User: Which surface of this Sm domain-containing protein from Saccharomycetaceae does the nanobody cover?

Target: MMENAVCLKLNDFIGCTLYVSLEKERSLQGTLVAIDAQCNLLLDHVYERTIIPTTTGNKKNDRSLGLVSVPKSSIKSIELKKARLNELTRLKQELLNDIV

Starting nanobody: DVQLVESGGGLVQPGGSLRLSCAASGFTFSSYNMGWFRQAPGKEREFIGAISAKDGDEYYAVSEKGRFTISRDNSKNTLYLQMNSLRPEDTAVYYCAADKDTSIISFFPSQYDYWGQGTLVTVSS

Expert: It covers mostly strands, along with some helix and loop residues. The nanobody's CDR2 and nearby framework lie along target Ile78 to Lys82, pairing backbone with backbone. CDR3 reaches from target Tyr19 and Glu79, past Glu25, to Arg49, Ile51 and Lys60. Numbering runs sequentially along each chain, without an antibody scheme. All structures and binding outcomes here are predictions, with no measurements behind them.

User: With the starting nanobody as the template, meaning the best design so far, what does D99E+D101F do?

Expert: This mutant is predicted to bind about as well, so the template stays. In CDR3, Glu99 keeps the salt bridge to target Lys60, while Phe101 gives up those to target Arg49 and Lys60 and finds no steady partner. New hydrogen bonds to the same two residues, from the binder's Ile104 backbone and Ser106, may compensate.

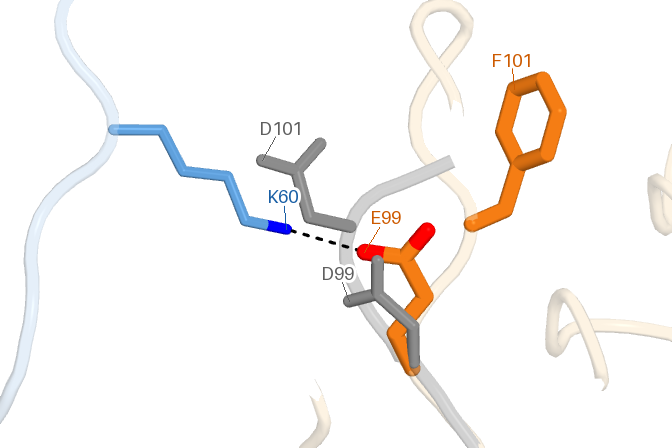
D99E+D101F near target Lys60, with the old binder laid onto the new pose, old side chains gray, new ones orange and target residues blue. Only one of the repeated predictions is pictured each time, with dashes for its possible hydrogen bonds; some don't hold up in repeat predictions, and the text doesn't count them.

User: What about D101Y+F107T?

Expert: It is predicted to bind far worse. Besides Asp101's charge, CDR3 loses the Phe107 ring that rests against target Tyr19 and Glu79. A small, polar threonine probably cannot cover that patch, though the mutant has no reliable placement to confirm it.

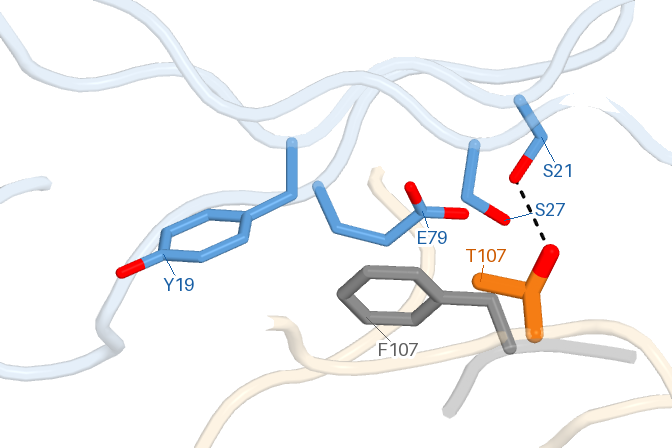
F107T beside target Tyr19, Ser21, Ser27 and Glu79.

User: And F107H+Q111E?

Expert: Predicted binding is far worse, and the docking becomes uncertain. The template's Gln111, in CDR3, touches target Ile51 and Lys60 and makes a backbone hydrogen bond with that lysine. Glutamate could suit a lysine but may be costly beside isoleucine, while histidine makes binder position 107 more polar.

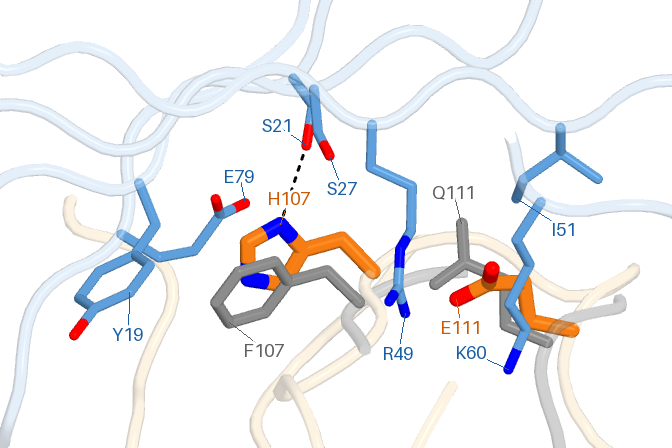
F107H+Q111E among target Tyr19, Arg49, Ile51, Lys60 and Glu79.

User: How does Y59L+S103L fare?

Expert: This pair is predicted to bind much worse. In CDR2, Tyr59 lies against target Tyr19 and Lys81, and in CDR3, Ser103 hydrogen-bonds to target Arg49. Leucine offers neither a flat ring nor a hydroxyl. Either loss could matter, but the new contacts are unresolved.

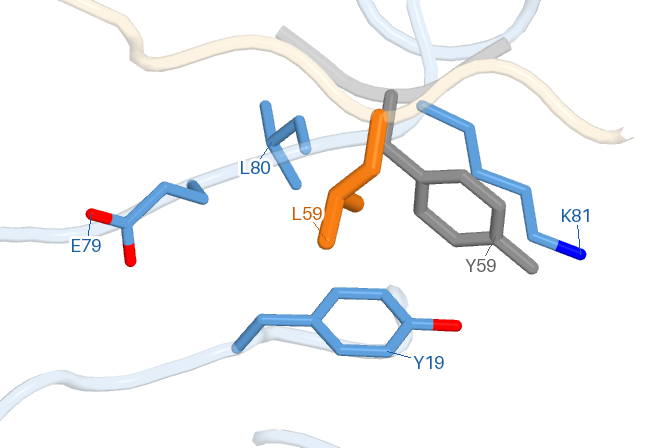
Y59L beside target Tyr19, Glu79, Leu80 and Lys81.

User: What happens with E58Y+S110F?

Expert: The mutant is predicted to bind far worse and has no settled position. The template's Glu58, in CDR2, holds target Lys82 through backbone pairing, packing and a salt bridge, and tyrosine cannot supply the charge. In CDR3, a large, rigid ring replaces Ser110, which hydrogen-bonds to target Glu25.

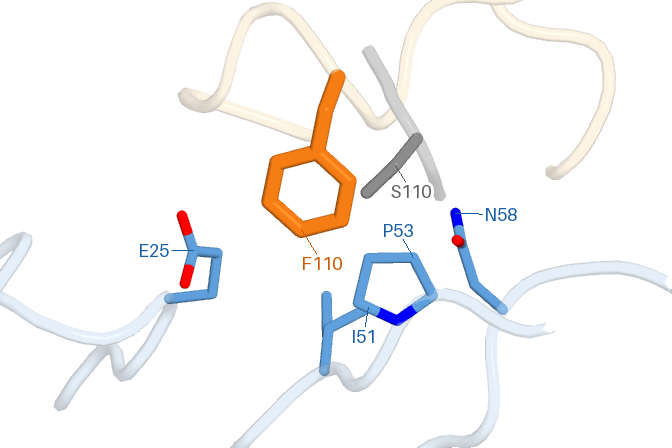
S110F near target Glu25, Ile51, Pro53 and Asn58.

User: And E58T+F107M?

Expert: Much worse binding is predicted here too. Threonine cannot form the salt bridge to target Lys82, and methionine, though hydrophobic, puts a flexible chain where a ring meets target Tyr19. The modelled complex is too uncertain to show what either new residue does.

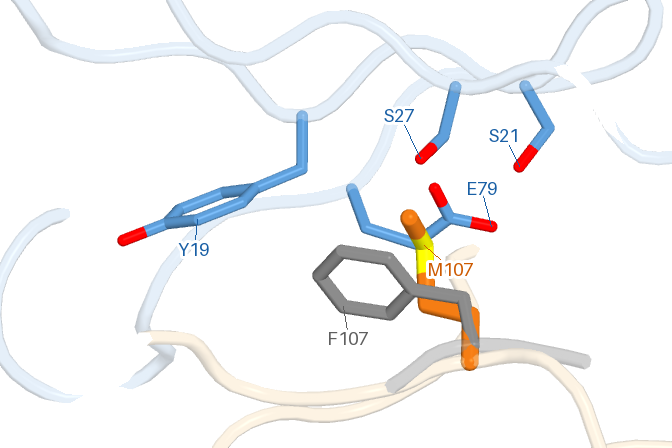
F107M with target Tyr19, Ser21, Ser27 and Glu79.

User: What does D101G+S110P give?

Expert: It is predicted to bind worse. The side chains that engage target Arg49, Lys60 and Glu25 from these positions are gone. Glycine loosens a backbone and proline restricts it, so CDR3 may also change shape, although no dependable structure emerges.

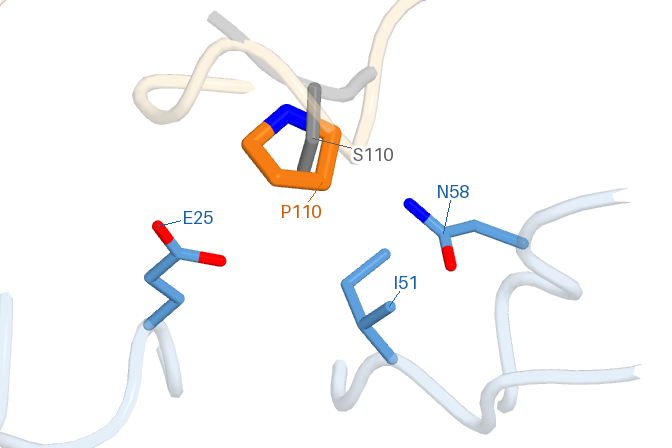
S110P near target Glu25, Ile51 and Asn58.

User: How about Y59E+D101P?

Expert: The prediction is far worse binding, without a clear docking arrangement. Glutamate could in principle pair with target Lys81, but it lacks the broad face that binder Tyr59 presents to target Tyr19. Proline meanwhile removes binder Asp101's salt bridges and may strain CDR3.

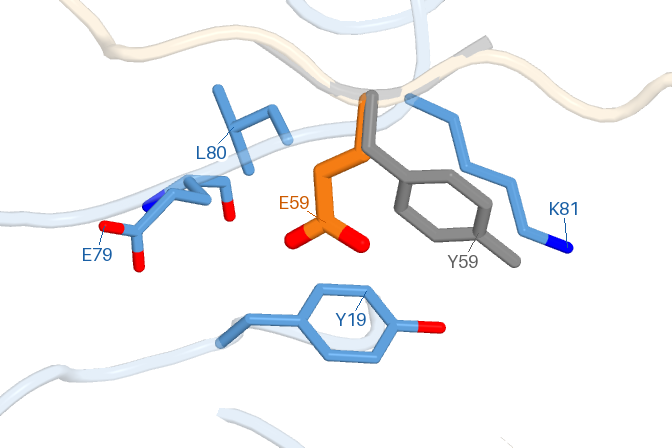
Y59E laid onto the template's pose, beside target Tyr19, Glu79, Leu80 and Lys81.

User: And D101Y+Q111D?

Expert: This mutant is predicted to bind far worse. Aspartate is shorter than the binder's Gln111 and may fail to reach across target Ile51 and Lys60, just as that lysine loses binder Asp101 as a partner. This is inferred from the old contacts, since the new ones are unclear.

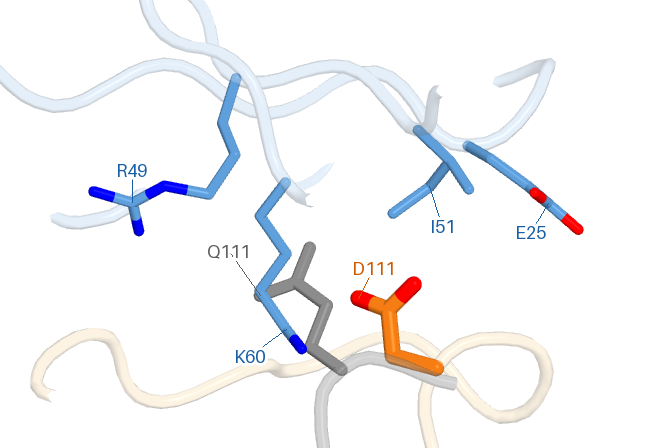
Q111D among target Glu25, Arg49, Ile51 and Lys60.

User: What comes of F107I+Q111W?

Expert: Binding is predicted to be much worse, and the nanobody cannot be placed with confidence. Branched isoleucine may fit poorly where a flat ring meets target Tyr19, and tryptophan may crowd the space by target Ile51 and Lys60.

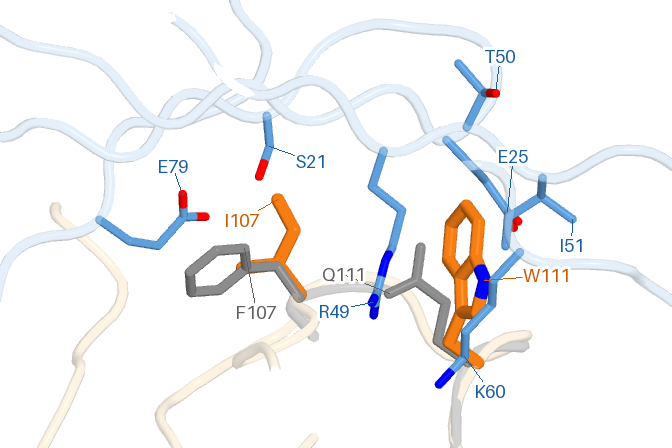
F107I+Q111W laid onto the template's pose, near target Ser21, Glu25, Ile51, Lys60 and Glu79.

User: What about Y59Q+D101K?

Expert: It is predicted to bind worse, with its position left in doubt. Glutamine removes the aromatic surface against target Tyr19 and Lys81. Lysine reverses a charge that faces target Arg49 and Lys60, plausibly turning attraction into repulsion.

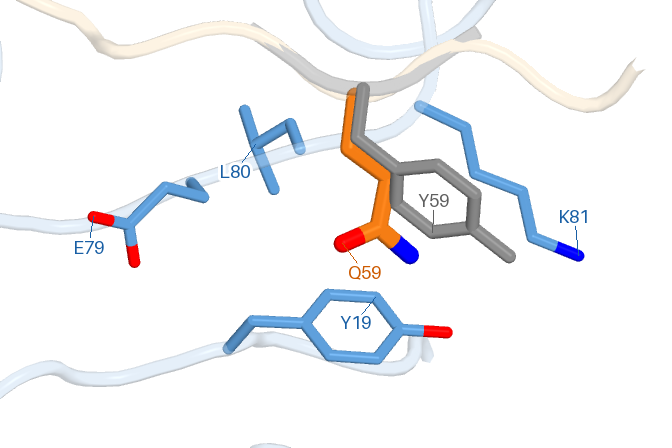
Y59Q laid onto the template's pose, beside target Tyr19, Glu79, Leu80 and Lys81.

User: And D101E+S110F?

Expert: This one is predicted to bind far worse. Glutamate preserves the charge facing target Arg49 and Lys60, so suspicion falls on the bulky ring replacing serine by target Glu25. However, S110F is not tested alone, and there is no trustworthy pose to inspect.

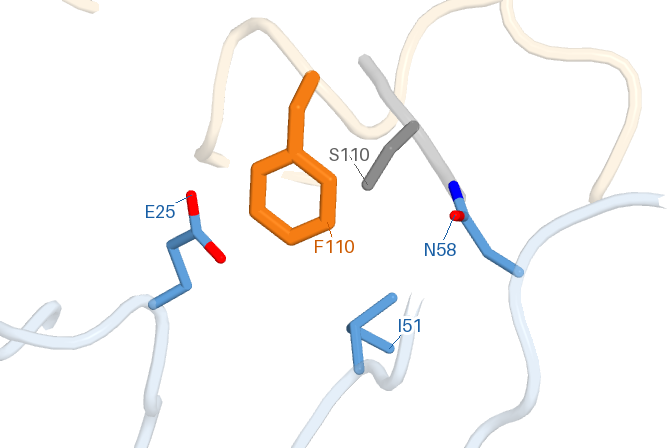
S110F beside target Glu25, Ile51 and Asn58.

User: What is the effect of F107W+Q111S?

Expert: Far worse binding is predicted. Tryptophan keeps binder position 107 aromatic, but its double ring may be too large for the spot by target Tyr19 and Glu79. Serine is probably too short to match glutamine's packing against target Ile51 and Lys60. With the complex poorly defined, both explanations remain guesses.

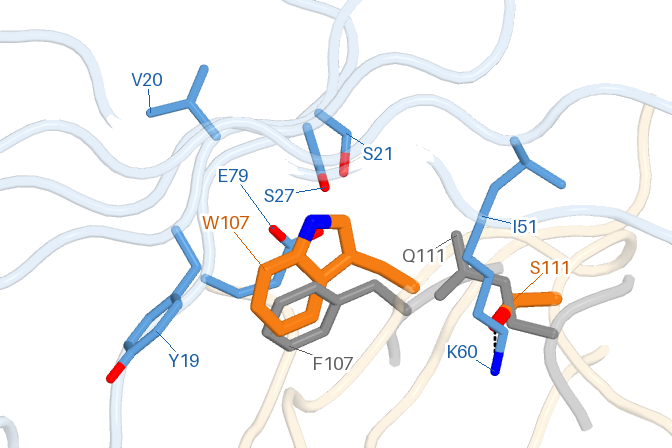
F107W+Q111S among target Tyr19, Ser21, Ile51, Lys60 and Glu79.

User: How does D57Y+S110T compare with the template?

Expert: Predicted binding is far worse. In CDR2, Asp57 lies against target Lys81 and forms a salt bridge that tyrosine cannot. Threonine keeps a hydroxyl for target Glu25, making the lost charge a tempting explanation, but with the placement undefined, threonine's branching next to the backbone cannot be excluded.

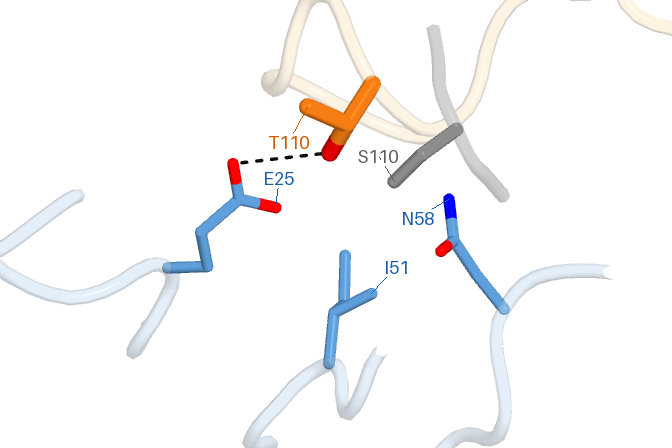
S110T near target Glu25, Ile51 and Asn58.

User: And F107H+F108N?

Expert: The mutant is predicted to bind worse. The template's Phe108, in CDR3, spreads over target Ser21, Glu25, Arg26 and Ser27, next to the patch under binder Phe107. Making both residues polar probably strips away much of the hydrophobic surface this loop buries, though where the mutant sits is uncertain.

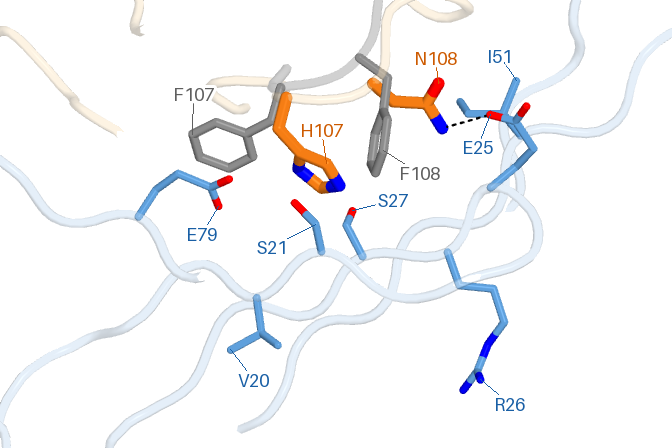
F107H+F108N beside target Ser21, Glu25, Arg26, Ser27 and Glu79.

User: What about S106G+F108L?

Expert: It is predicted to bind far better and becomes the new template. Binder Leu108 still rests against target Glu25, Arg26 and Ser27, but lacks phenylalanine's contact with target Ser21. Position 106, also in CDR3, has no lasting target contact as either serine or glycine. These contacts do not explain the gain. Leucine may fit more comfortably, or glycine may let the loop adopt a more favorable shape, and the two effects cannot be separated.

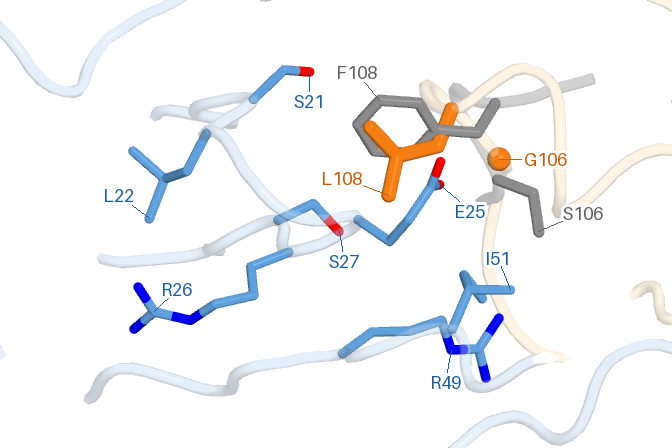
S106G+F108L near target Ser21, Glu25, Arg26, Ser27, Arg49 and Ile51.

User: On that template, what does F107H+L108N do?

Expert: Worse binding is predicted, so neither mutation is kept. Binder His107 stays against target Tyr19 and Glu79 and adds a hydrogen bond to the glutamate, while binder Gln111 gains packing against target Lys60. Asparagine at binder position 108, however, touches only target Glu25, leaving Arg26 and Ser27. The additions apparently do not make up for the reduced hydrophobic coverage.

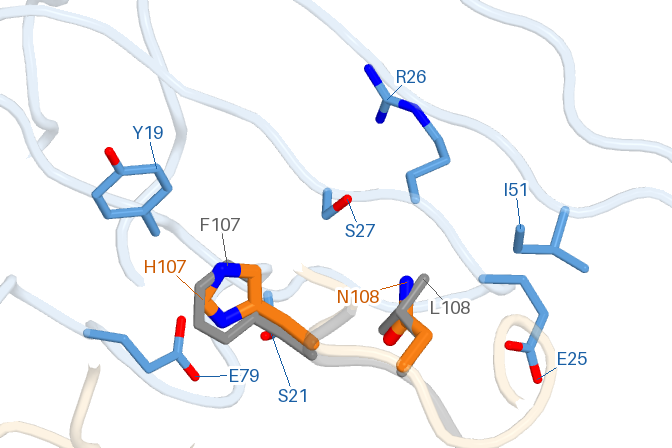
F107H+L108N among target Tyr19, Glu25, Arg26, Ser27 and Glu79.

User: How does I104G+S110L fare?

Expert: This mutant is predicted to bind better and takes over as the template. Before the change, binder Ser110 hydrogen-bonds to target Glu25, touches Ile51 and makes a backbone hydrogen bond with Asn58. Leucine keeps the backbone bond and trades the other for packing across target Glu25, Ile51 and Pro53. Binder Leu108 now reaches target Ile51 too.

Meanwhile, Gly104 in CDR3 gives up isoleucine's contact with target Arg49. Binder Asp99 loses its salt bridge to target Lys60, binder Asp101 loses the one to target Arg49, and binder Val62 no longer touches target Leu80. The hydrophobic cluster around target Ile51 plausibly outweighs these losses, although glycine's flexibility may also contribute.

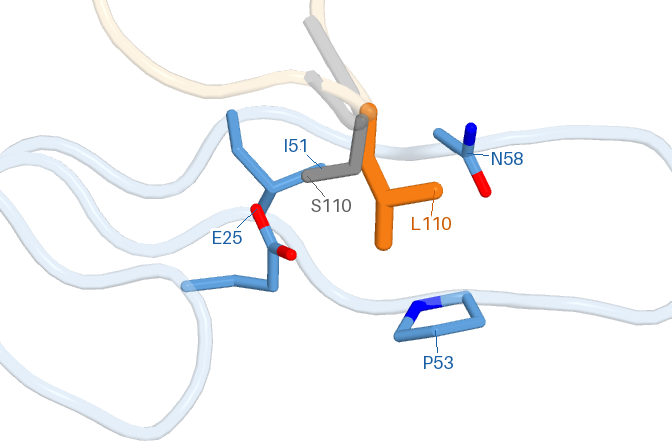
S110L beside target Glu25, Ile51, Pro53 and Asn58.

User: Which design is best overall?

Expert: It is the nanobody carrying I104G+S106G+F108L+S110L, all in CDR3. It is predicted to bind far better than the starting design, and its interface is modelled with confidence.

Final nanobody: DVQLVESGGGLVQPGGSLRLSCAASGFTFSSYNMGWFRQAPGKEREFIGAISAKDGDEYYAVSEKGRFTISRDNSKNTLYLQMNSLRPEDTAVYYCAADKDTSGIGFLPLQYDYWGQGTLVTVSS

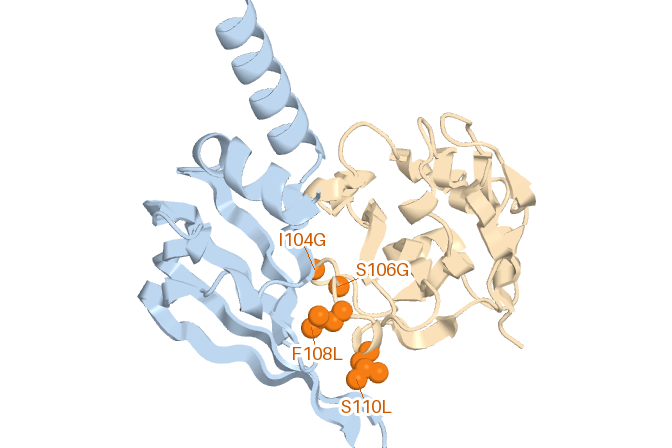
The whole final complex, with the target pale blue, the binder pale orange and the side chains that differ from the start as orange spheres.

User: What does this target want from a binder?

Expert: The predictions favor backbone pairing with target Ile78, Leu80 and Lys82, supplied by binder Val62, Tyr60 and Glu58. Around it, acidic side chains at binder positions 44, 57 and 58 meet target Lys76, Lys81 and Lys82, respectively. Binder Tyr59 and Phe107 both set rings against target Tyr19. Every mutant that replaces either ring is predicted to bind worse, even with histidine or tryptophan at 107, as is every mutant that changes binder Asp57, Glu58 or Gln111. The mutations all come in pairs, so each single preference is an inference.

In CDR3, the predictions favor leucines at 108 and 110, covering target Glu25 to Ser27, Ile51 and Pro53, together with glycines at 104 and 106 and glutamine at 111. The salt bridges to target Arg49 and Lys60 appear partly dispensable. What the predictions disfavor in the binder is polar residues at both 107 and 108, phenylalanine, proline or threonine at 110, and loss of the aromatic and acidic side chains that CDR2 presents to the target.